# Fitting a Minibinder to an ArsR Family Regulator

How can a small protein cover a greasy patch while accommodating the charges around it? The target, an ArsR family transcriptional regulator from Burkholderiales, presents helices rich in leucine and alanine alongside acidic and basic side chains. Hiding nonpolar surface from water is generally favourable, whereas burying an unpaired charge is costly.

Target sequence: MPLLRVLEVLANAQRLEILRKLKTPGSFPPQDEGDPLVDGVCVSSIQEGQGLAFSTTSKYLADLASVGLVTVKRAGRWSYYRRDERAIAALAKRMAREL

Starting minibinder, 89 residues: SPADKKSKEDIEEIEESAEKLFREKGKEIAKEGKKKGKEGKVEKEIKEYAKKLLKALIELFPELAEEVEKMLKEALKEVLEEAKKELKS

Here is the predicted structure of the unmutated complex.
Amino acid sequence: MPLLRVLEVLANAQRLEILRKLKTPGSFPPQDEGDPLVDGVCVSSIQEGQGLAFSTTSKYLADLASVGLVTVKRAGRWSYYRRDERAIAALAKRMAREL
Amino acid sequence: SPADKKSKEDIEEIEESAEKLFREKGKEIAKEGKKKGKEGKVEKEIKEYAKKLLKALIELFPELAEEVEKMLKEALKEVLEEAKKELKS
């Protein structure tokens, strides 16, 4: 994913804050199902933690996923999000190889 | 050393992408402000965008914080001057 596109997504205070908080998944409000450290953080817990509308939260998470910064796990009616540390760590490394 | 050369190339590409994004966004902010009669808010919005971009760069590349901050401060001067020209035209 081009760095320009990643920066476009992260130059937004709310999307950046979501990404930062996902470093400590346990810091979000409790979720009814799933372990935030094992499964990821569900959309409703992210919504509550950020004080955002559900549709806005879902869109921001989709934006972050679209540039490879988070991954989603779907289990029943729940969608769980995790920060993709491998993708983030590889970002500059990938660009150097492609040049 | 090869490690130093590779690190320098990574820094240059990161800065080039960030500067391009910032310049394009600055032009957009100026044009929108002029179109909507909000010229007095353009400088503030450009500065706020630079802060957002800096925070994003530090999140992705914390070891480059000093370099990217310096680059953005220099780019900000040019972006604000370009915005002033847009608002006068």

All structures and binding outcomes here are computational estimates, not measurements. Each trial mutates the baseline, meaning the best design so far, and mutations always refer to the binder.

## The nonpolar centre and its borders

Binder Val42 has no steady target contact, while Leu57 rests against target Leu7. Can V42A/L57F be regarded as beneficial for engaging the target? No, it is predicted to be highly detrimental, and no reliable bound arrangement emerges. Phenylalanine may crowd the interface, or alanine may weaken the binder's own packing.

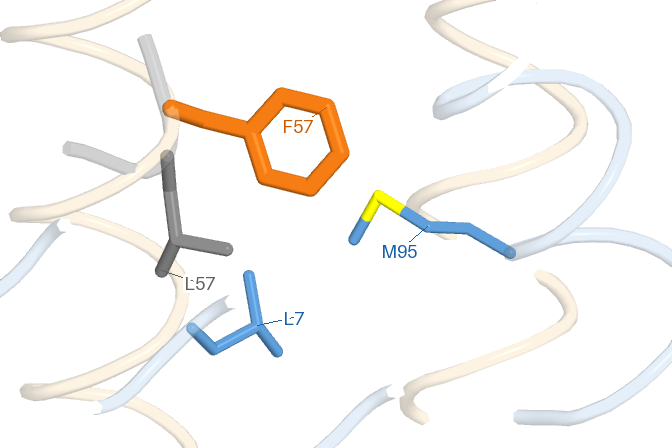
L57F is shown near target Leu7 and Met95, with the old side chain gray, the new one orange and target residues blue. These views use one predicted model apiece and draw its polar contacts as dashes; the description keeps to bonds found in a majority of the models.

Binder Leu21 touches target Leu4, Leu7 and Glu8, and Ala56 meets target Leu10. In which direction does L21A/A56V push binding? Sharply downward, by prediction, leaving the binder's placement uncertain. Lost leucine packing or crowding by the branched valine could each be responsible.

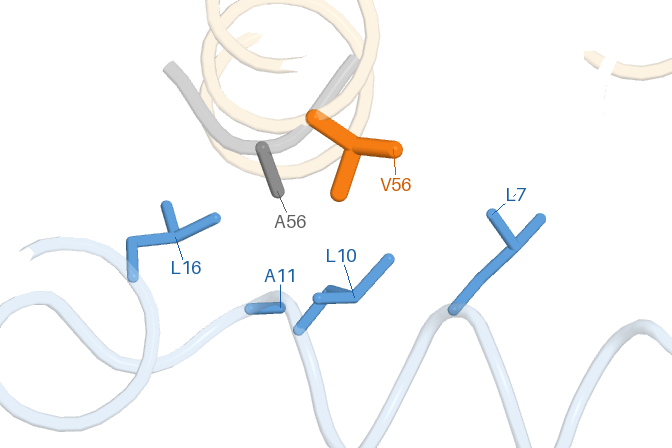
A56V is shown with target Leu7, Leu10, Ala11 and Leu16.

Lys52, on the binder's second helix, lies against target Ala11. Does the K52I variant show enhanced affinity over the baseline? Yes, predicted affinity is greatly enhanced. Ile52 covers target Ala11, Asn12 and Ala13, and this uncharged patch probably suits a compact hydrocarbon better than a flexible, charged lysine. K52I is carried forward.

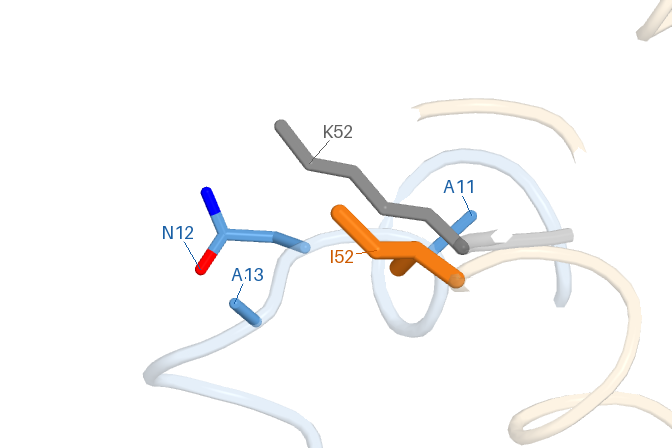
K52I is shown with target Ala11, Asn12 and Ala13.

Neighbouring Leu53 now also touches target Ala11. Is complex formation favoured or disfavoured by L53K? Strongly disfavoured in the calculation, which yields no dependable complex. The likely cost is a charge placed in nonpolar surroundings.

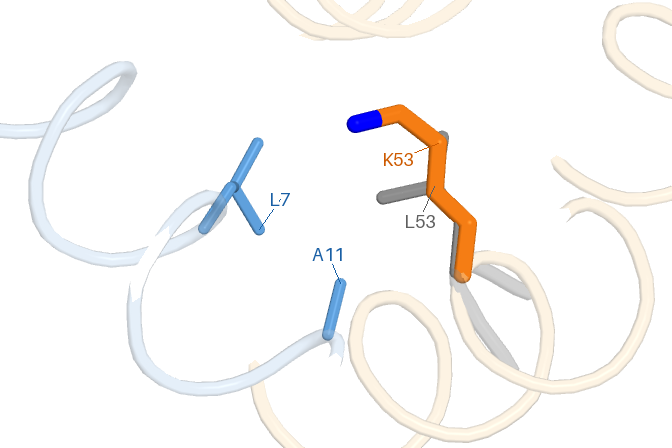
L53K is overlaid on the baseline's pose beside target Leu7 and Ala11.

## The charged rim

Binder Glu59 forms salt bridges with target Arg20, Lys23 and Arg83, while Phe61 contacts target Leu3 and Ala92. Is E59D/F61I beneficial for engagement? No, it is predicted to be very harmful, with no trustworthy binding geometry. Shorter acidic reach and loss of the aromatic ring are both plausible causes.

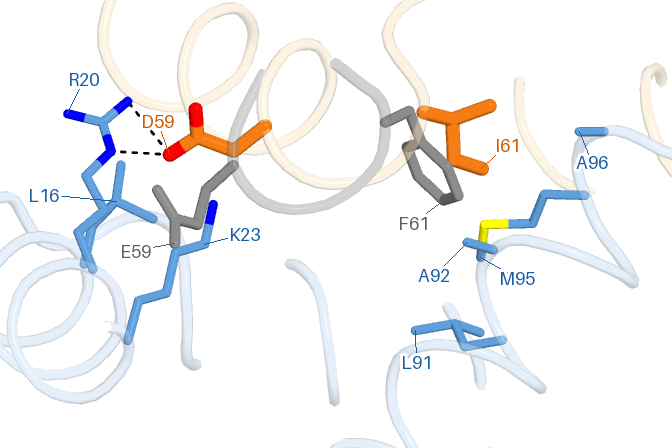
E59D/F61I is shown with target residues including Arg20, Lys23, Ala92 and Met95.

Binder Glu24 lacks a steady partner, and Lys55 leans on target Leu16. Which way does E24R/K55E push binding? Upward, according to the prediction. Arg24 forms a salt bridge with target Glu8, and Glu55 with target Arg20. Both reversals appear to complement the local charge, though their contributions cannot be separated. Both join the baseline.

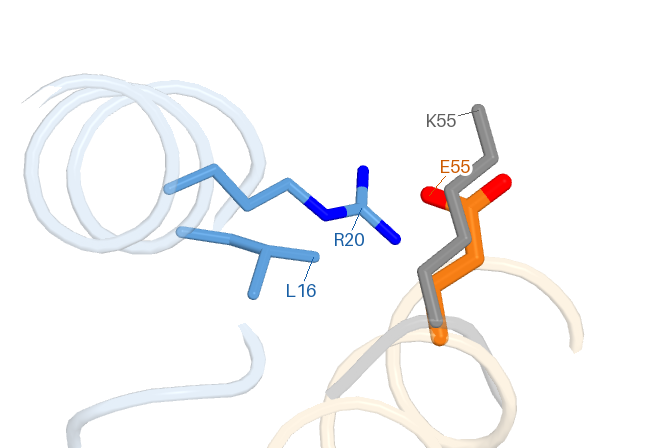
K55E is shown with target Leu16 and Arg20.

## Along the two helical faces

Binder Glu13 touches target Met95, while Leu21 sits against target Leu4, Leu7 and Glu8. Does E13I/L21Y enhance affinity? No, computed affinity is greatly diminished. Ile13 contacts target Ala96 and Leu99, and Tyr21 keeps leucine's partners, but binder Ser17 and Lys20 lose target Leu4. The larger ring may displace the first helix, although either mutation could be at fault.

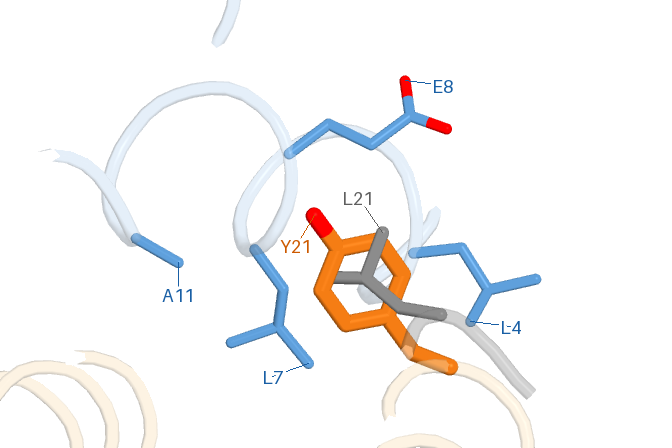
L21Y is shown with target Leu4, Leu7, Glu8 and Ala11.

Binder Lys20 rests on target Leu4, and Ala56 on target Leu10. Does K20R/A56Y favour or disfavour complex formation? It is predicted to disfavour it heavily, and the binder cannot be placed reliably. Limited room at position 56 would fit both this and the valine result, but neither mutation is tested alone.

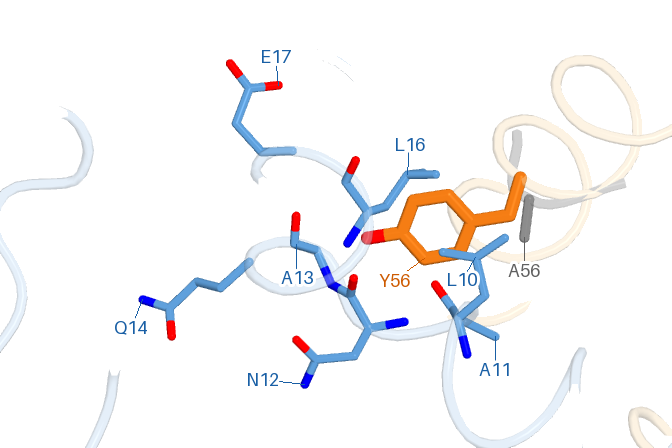
A56Y is overlaid on the baseline's pose near target residues including Leu10, Ala11 and Leu16.

Binder Asp10 touches target Met95 and Ala96, hydrogen bonding to the latter's backbone. Can D10G be considered beneficial? No, it is inconsequential for predicted binding. Gly10 only grazes target Met95, suggesting that aspartate's contacts bring little net gain. The baseline keeps Asp10.

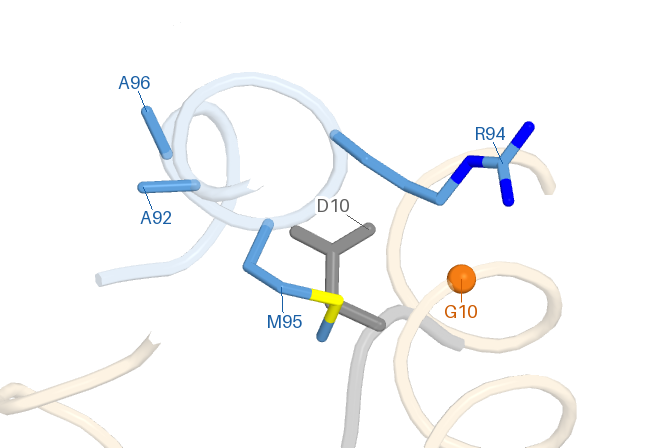
D10G is shown with target Ala92, Arg94, Met95 and Ala96.

Binder Ser17 meets target Leu3 and Leu4, and Tyr49 meets target Ala11. In which direction does S17I/Y49I move binding? Downward, as modelled. Both isoleucines keep the old partners, and although nearby packing shifts, the contacts offer no clear explanation.

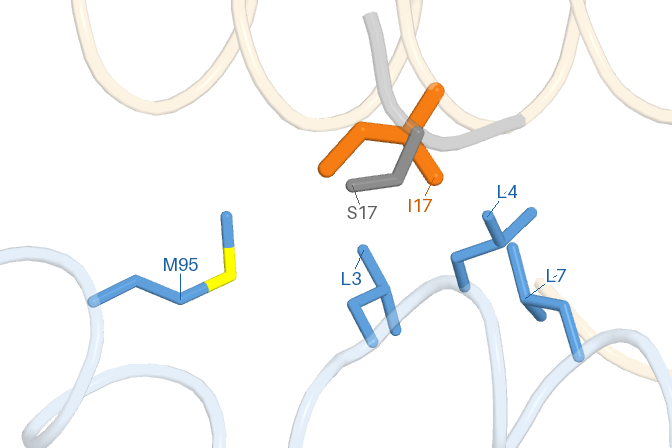
S17I is shown with target Leu3, Leu4, Leu7 and Met95.

Binder Leu21 spans target Leu4, Leu7 and Glu8, while Ile52 contacts target Ala11 and Asn12. Does the L21A/I52K variant have higher affinity than the baseline? No, its predicted affinity is far lower. Ala21 only brushes target Leu4 and Glu8, Lys52 retains just target Ala11, and binder Glu55 loses its salt bridge. Undoing K52I probably explains at least part of the drop.

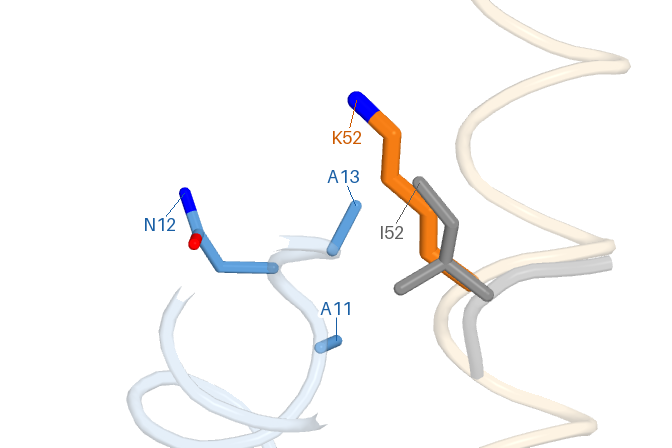
I52K is shown with target Ala11, Asn12 and Ala13.

With binder Leu21 on that same patch, is complex formation favoured or disfavoured by L21W alone? Strongly disfavoured, the prediction says. Trp21 reaches the same target residues, but binder Ser17 and Lys20 lose target Leu4, and Arg24 loses its bridge to target Glu8. As suspected for tyrosine, a bulky ring seems to pry its neighbours away.

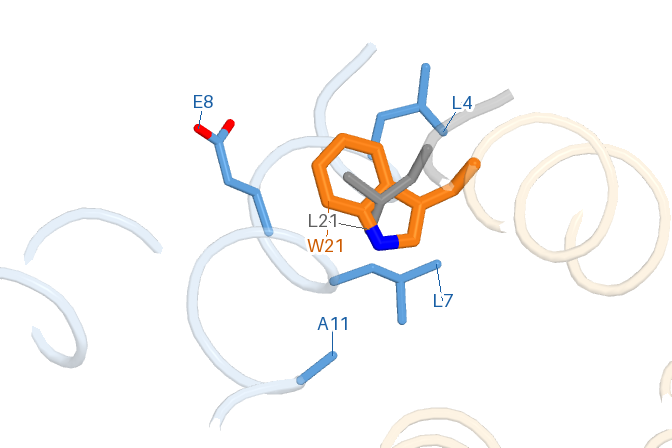
L21W is shown with target Leu4, Leu7, Glu8 and Ala11.

Binder Glu55 pairs with target Arg20, while Glu59 touches target Leu16 and bridges to target Arg20, Lys23 and Arg83. Does E55W/E59D benefit engagement? No, it is computed to be severely detrimental. Trp55 merely skims target Leu16 and Arg20, and Asp59 keeps its bridges but loses target Leu16. The missing charge at 55, the shorter side chain at 59, or both may account for this.

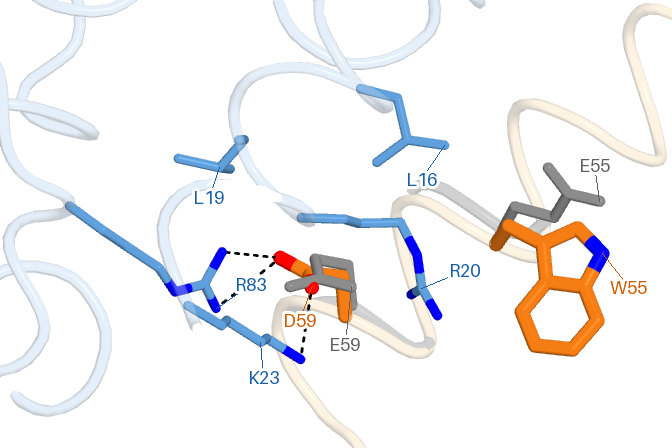
E55W/E59D is shown with target Leu16, Leu19, Arg20, Lys23 and Arg83.

## The target's C-terminal end and adjoining surfaces

Binder Lys6 touches target Ala96, and Asp10 contacts target Met95 and Ala96. Where does K6Y/D10G push binding? Upward, in the prediction. Tyr6 lies against target Ala92 and Met95, Gly10 makes little contact, and binder Ser7 gains hydrogen bonds to the backbone of target Met95 and Arg97. Because D10G alone is neutral, tyrosine covering nonpolar surface is the likelier source of the gain, though glycine may help the chain adjust. Both mutations are carried forward.

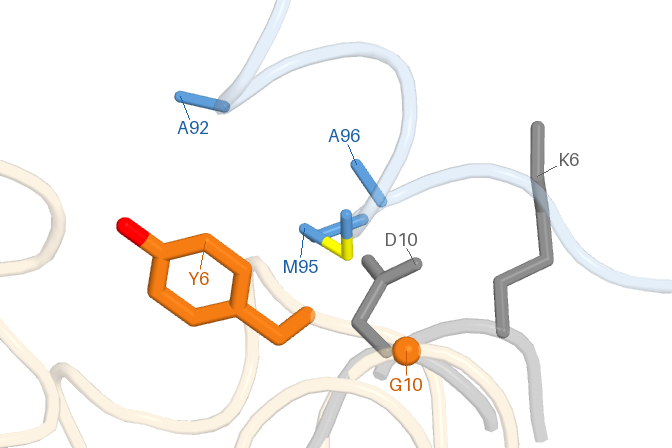
K6Y/D10G is shown near target Ala92, Met95 and Ala96, with the old binder overlaid on the new pose.

Binder Lys5 grazes target Ala96, while Leu60 sits on target Leu10. Does K5R/L60A enhance affinity over the baseline? No, expected affinity is diminished. Arg5 gains a backbone hydrogen bond with target Arg97, but Ala60 only brushes target Leu91 and Ala92, and binder Ser7 loses hydrogen bonds. A gap left by leucine or a rearranged loop could explain the decline.

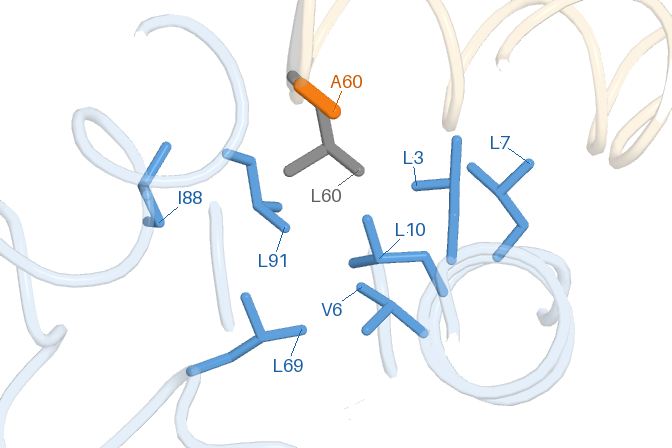
L60A is shown with target residues including Val6, Leu10, Ile88 and Leu91.

Binder Ala3 makes no lasting contact, and Lys20 lies along target Leu4. Is complex formation favoured or disfavoured by A3S/K20E? Neither; modelled formation is essentially unaffected. Ser3 remains unengaged, and Glu20 still touches target Leu4, probably through the hydrocarbon stem that glutamate and lysine both have. Neither mutation is kept.

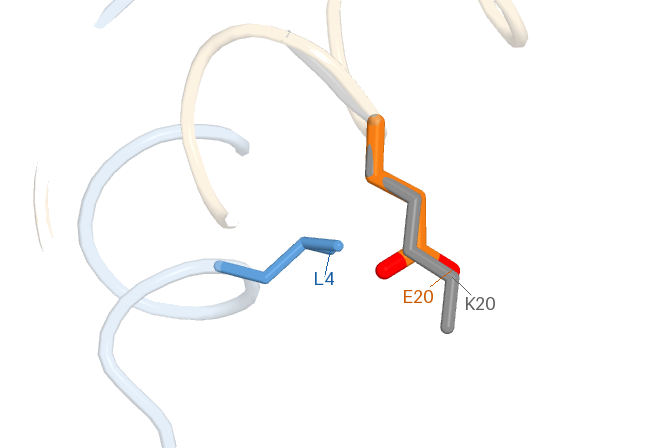
K20E is shown with target Leu4.

Binder Glu9 rests against target Leu99. Can E9K be regarded as beneficial? No, predicted binding is about the same. Lys9 scarcely reaches target Glu98 and forms no salt bridge, so charge seems to matter little here. The baseline stands.

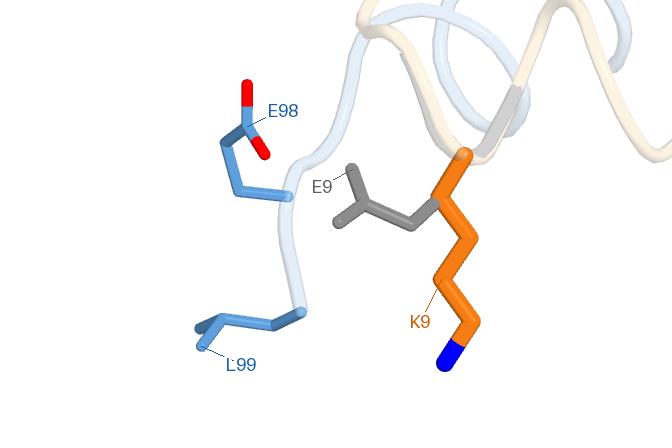
E9K is shown with target Glu98 and Leu99.

## The whole interface

The best design carries K6Y/D10G/E24R/K52I/K55E. It is predicted to bind far better than the start, with a confidently modelled interface.

Final sequence: SPADKYSKEGIEEIEESAEKLFRRKGKEIAKEGKKKGKEGKVEKEIKEYAKILLEALIELFPELAEEVEKMLKEALKEVLEEAKKELKS

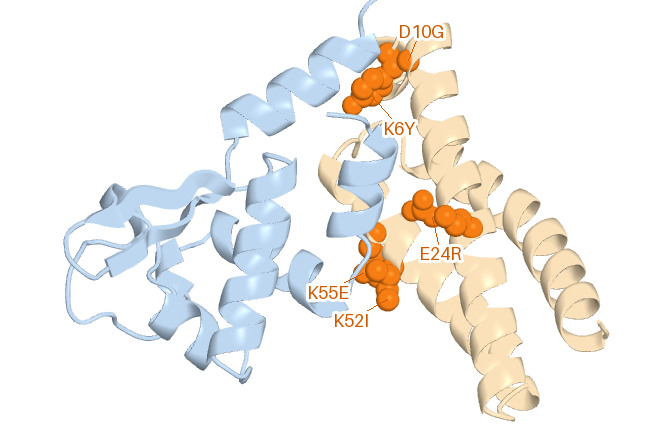
The final complex shows the target in pale blue and the binder in pale orange, with side chains that differ from the start as orange spheres.

At the centre, the predictions favour medium-sized aliphatic side chains: binder Leu21 against target Leu4 and Leu7, and Ile52 and Leu53 around target Ala11. Paired mutations suggest, less firmly, keeping a small Ala56 and the nonpolar Leu57, Leu60 and Phe61 in the binder.

Around that centre, they favour complementary charges, with binder Arg24 facing target Glu8, and Glu55 and Glu59 facing the basic patch around target Arg20. Near target Ala92 and Met95, they favour an aromatic binder Tyr6, accompanied here by Gly10.

The clearest things to avoid in the binder are lysine at 52 or 53 and a bulky ring at 21. Enlarging Ala56 and shortening Glu59 are also suspect, since every variant containing either is predicted to bind far worse.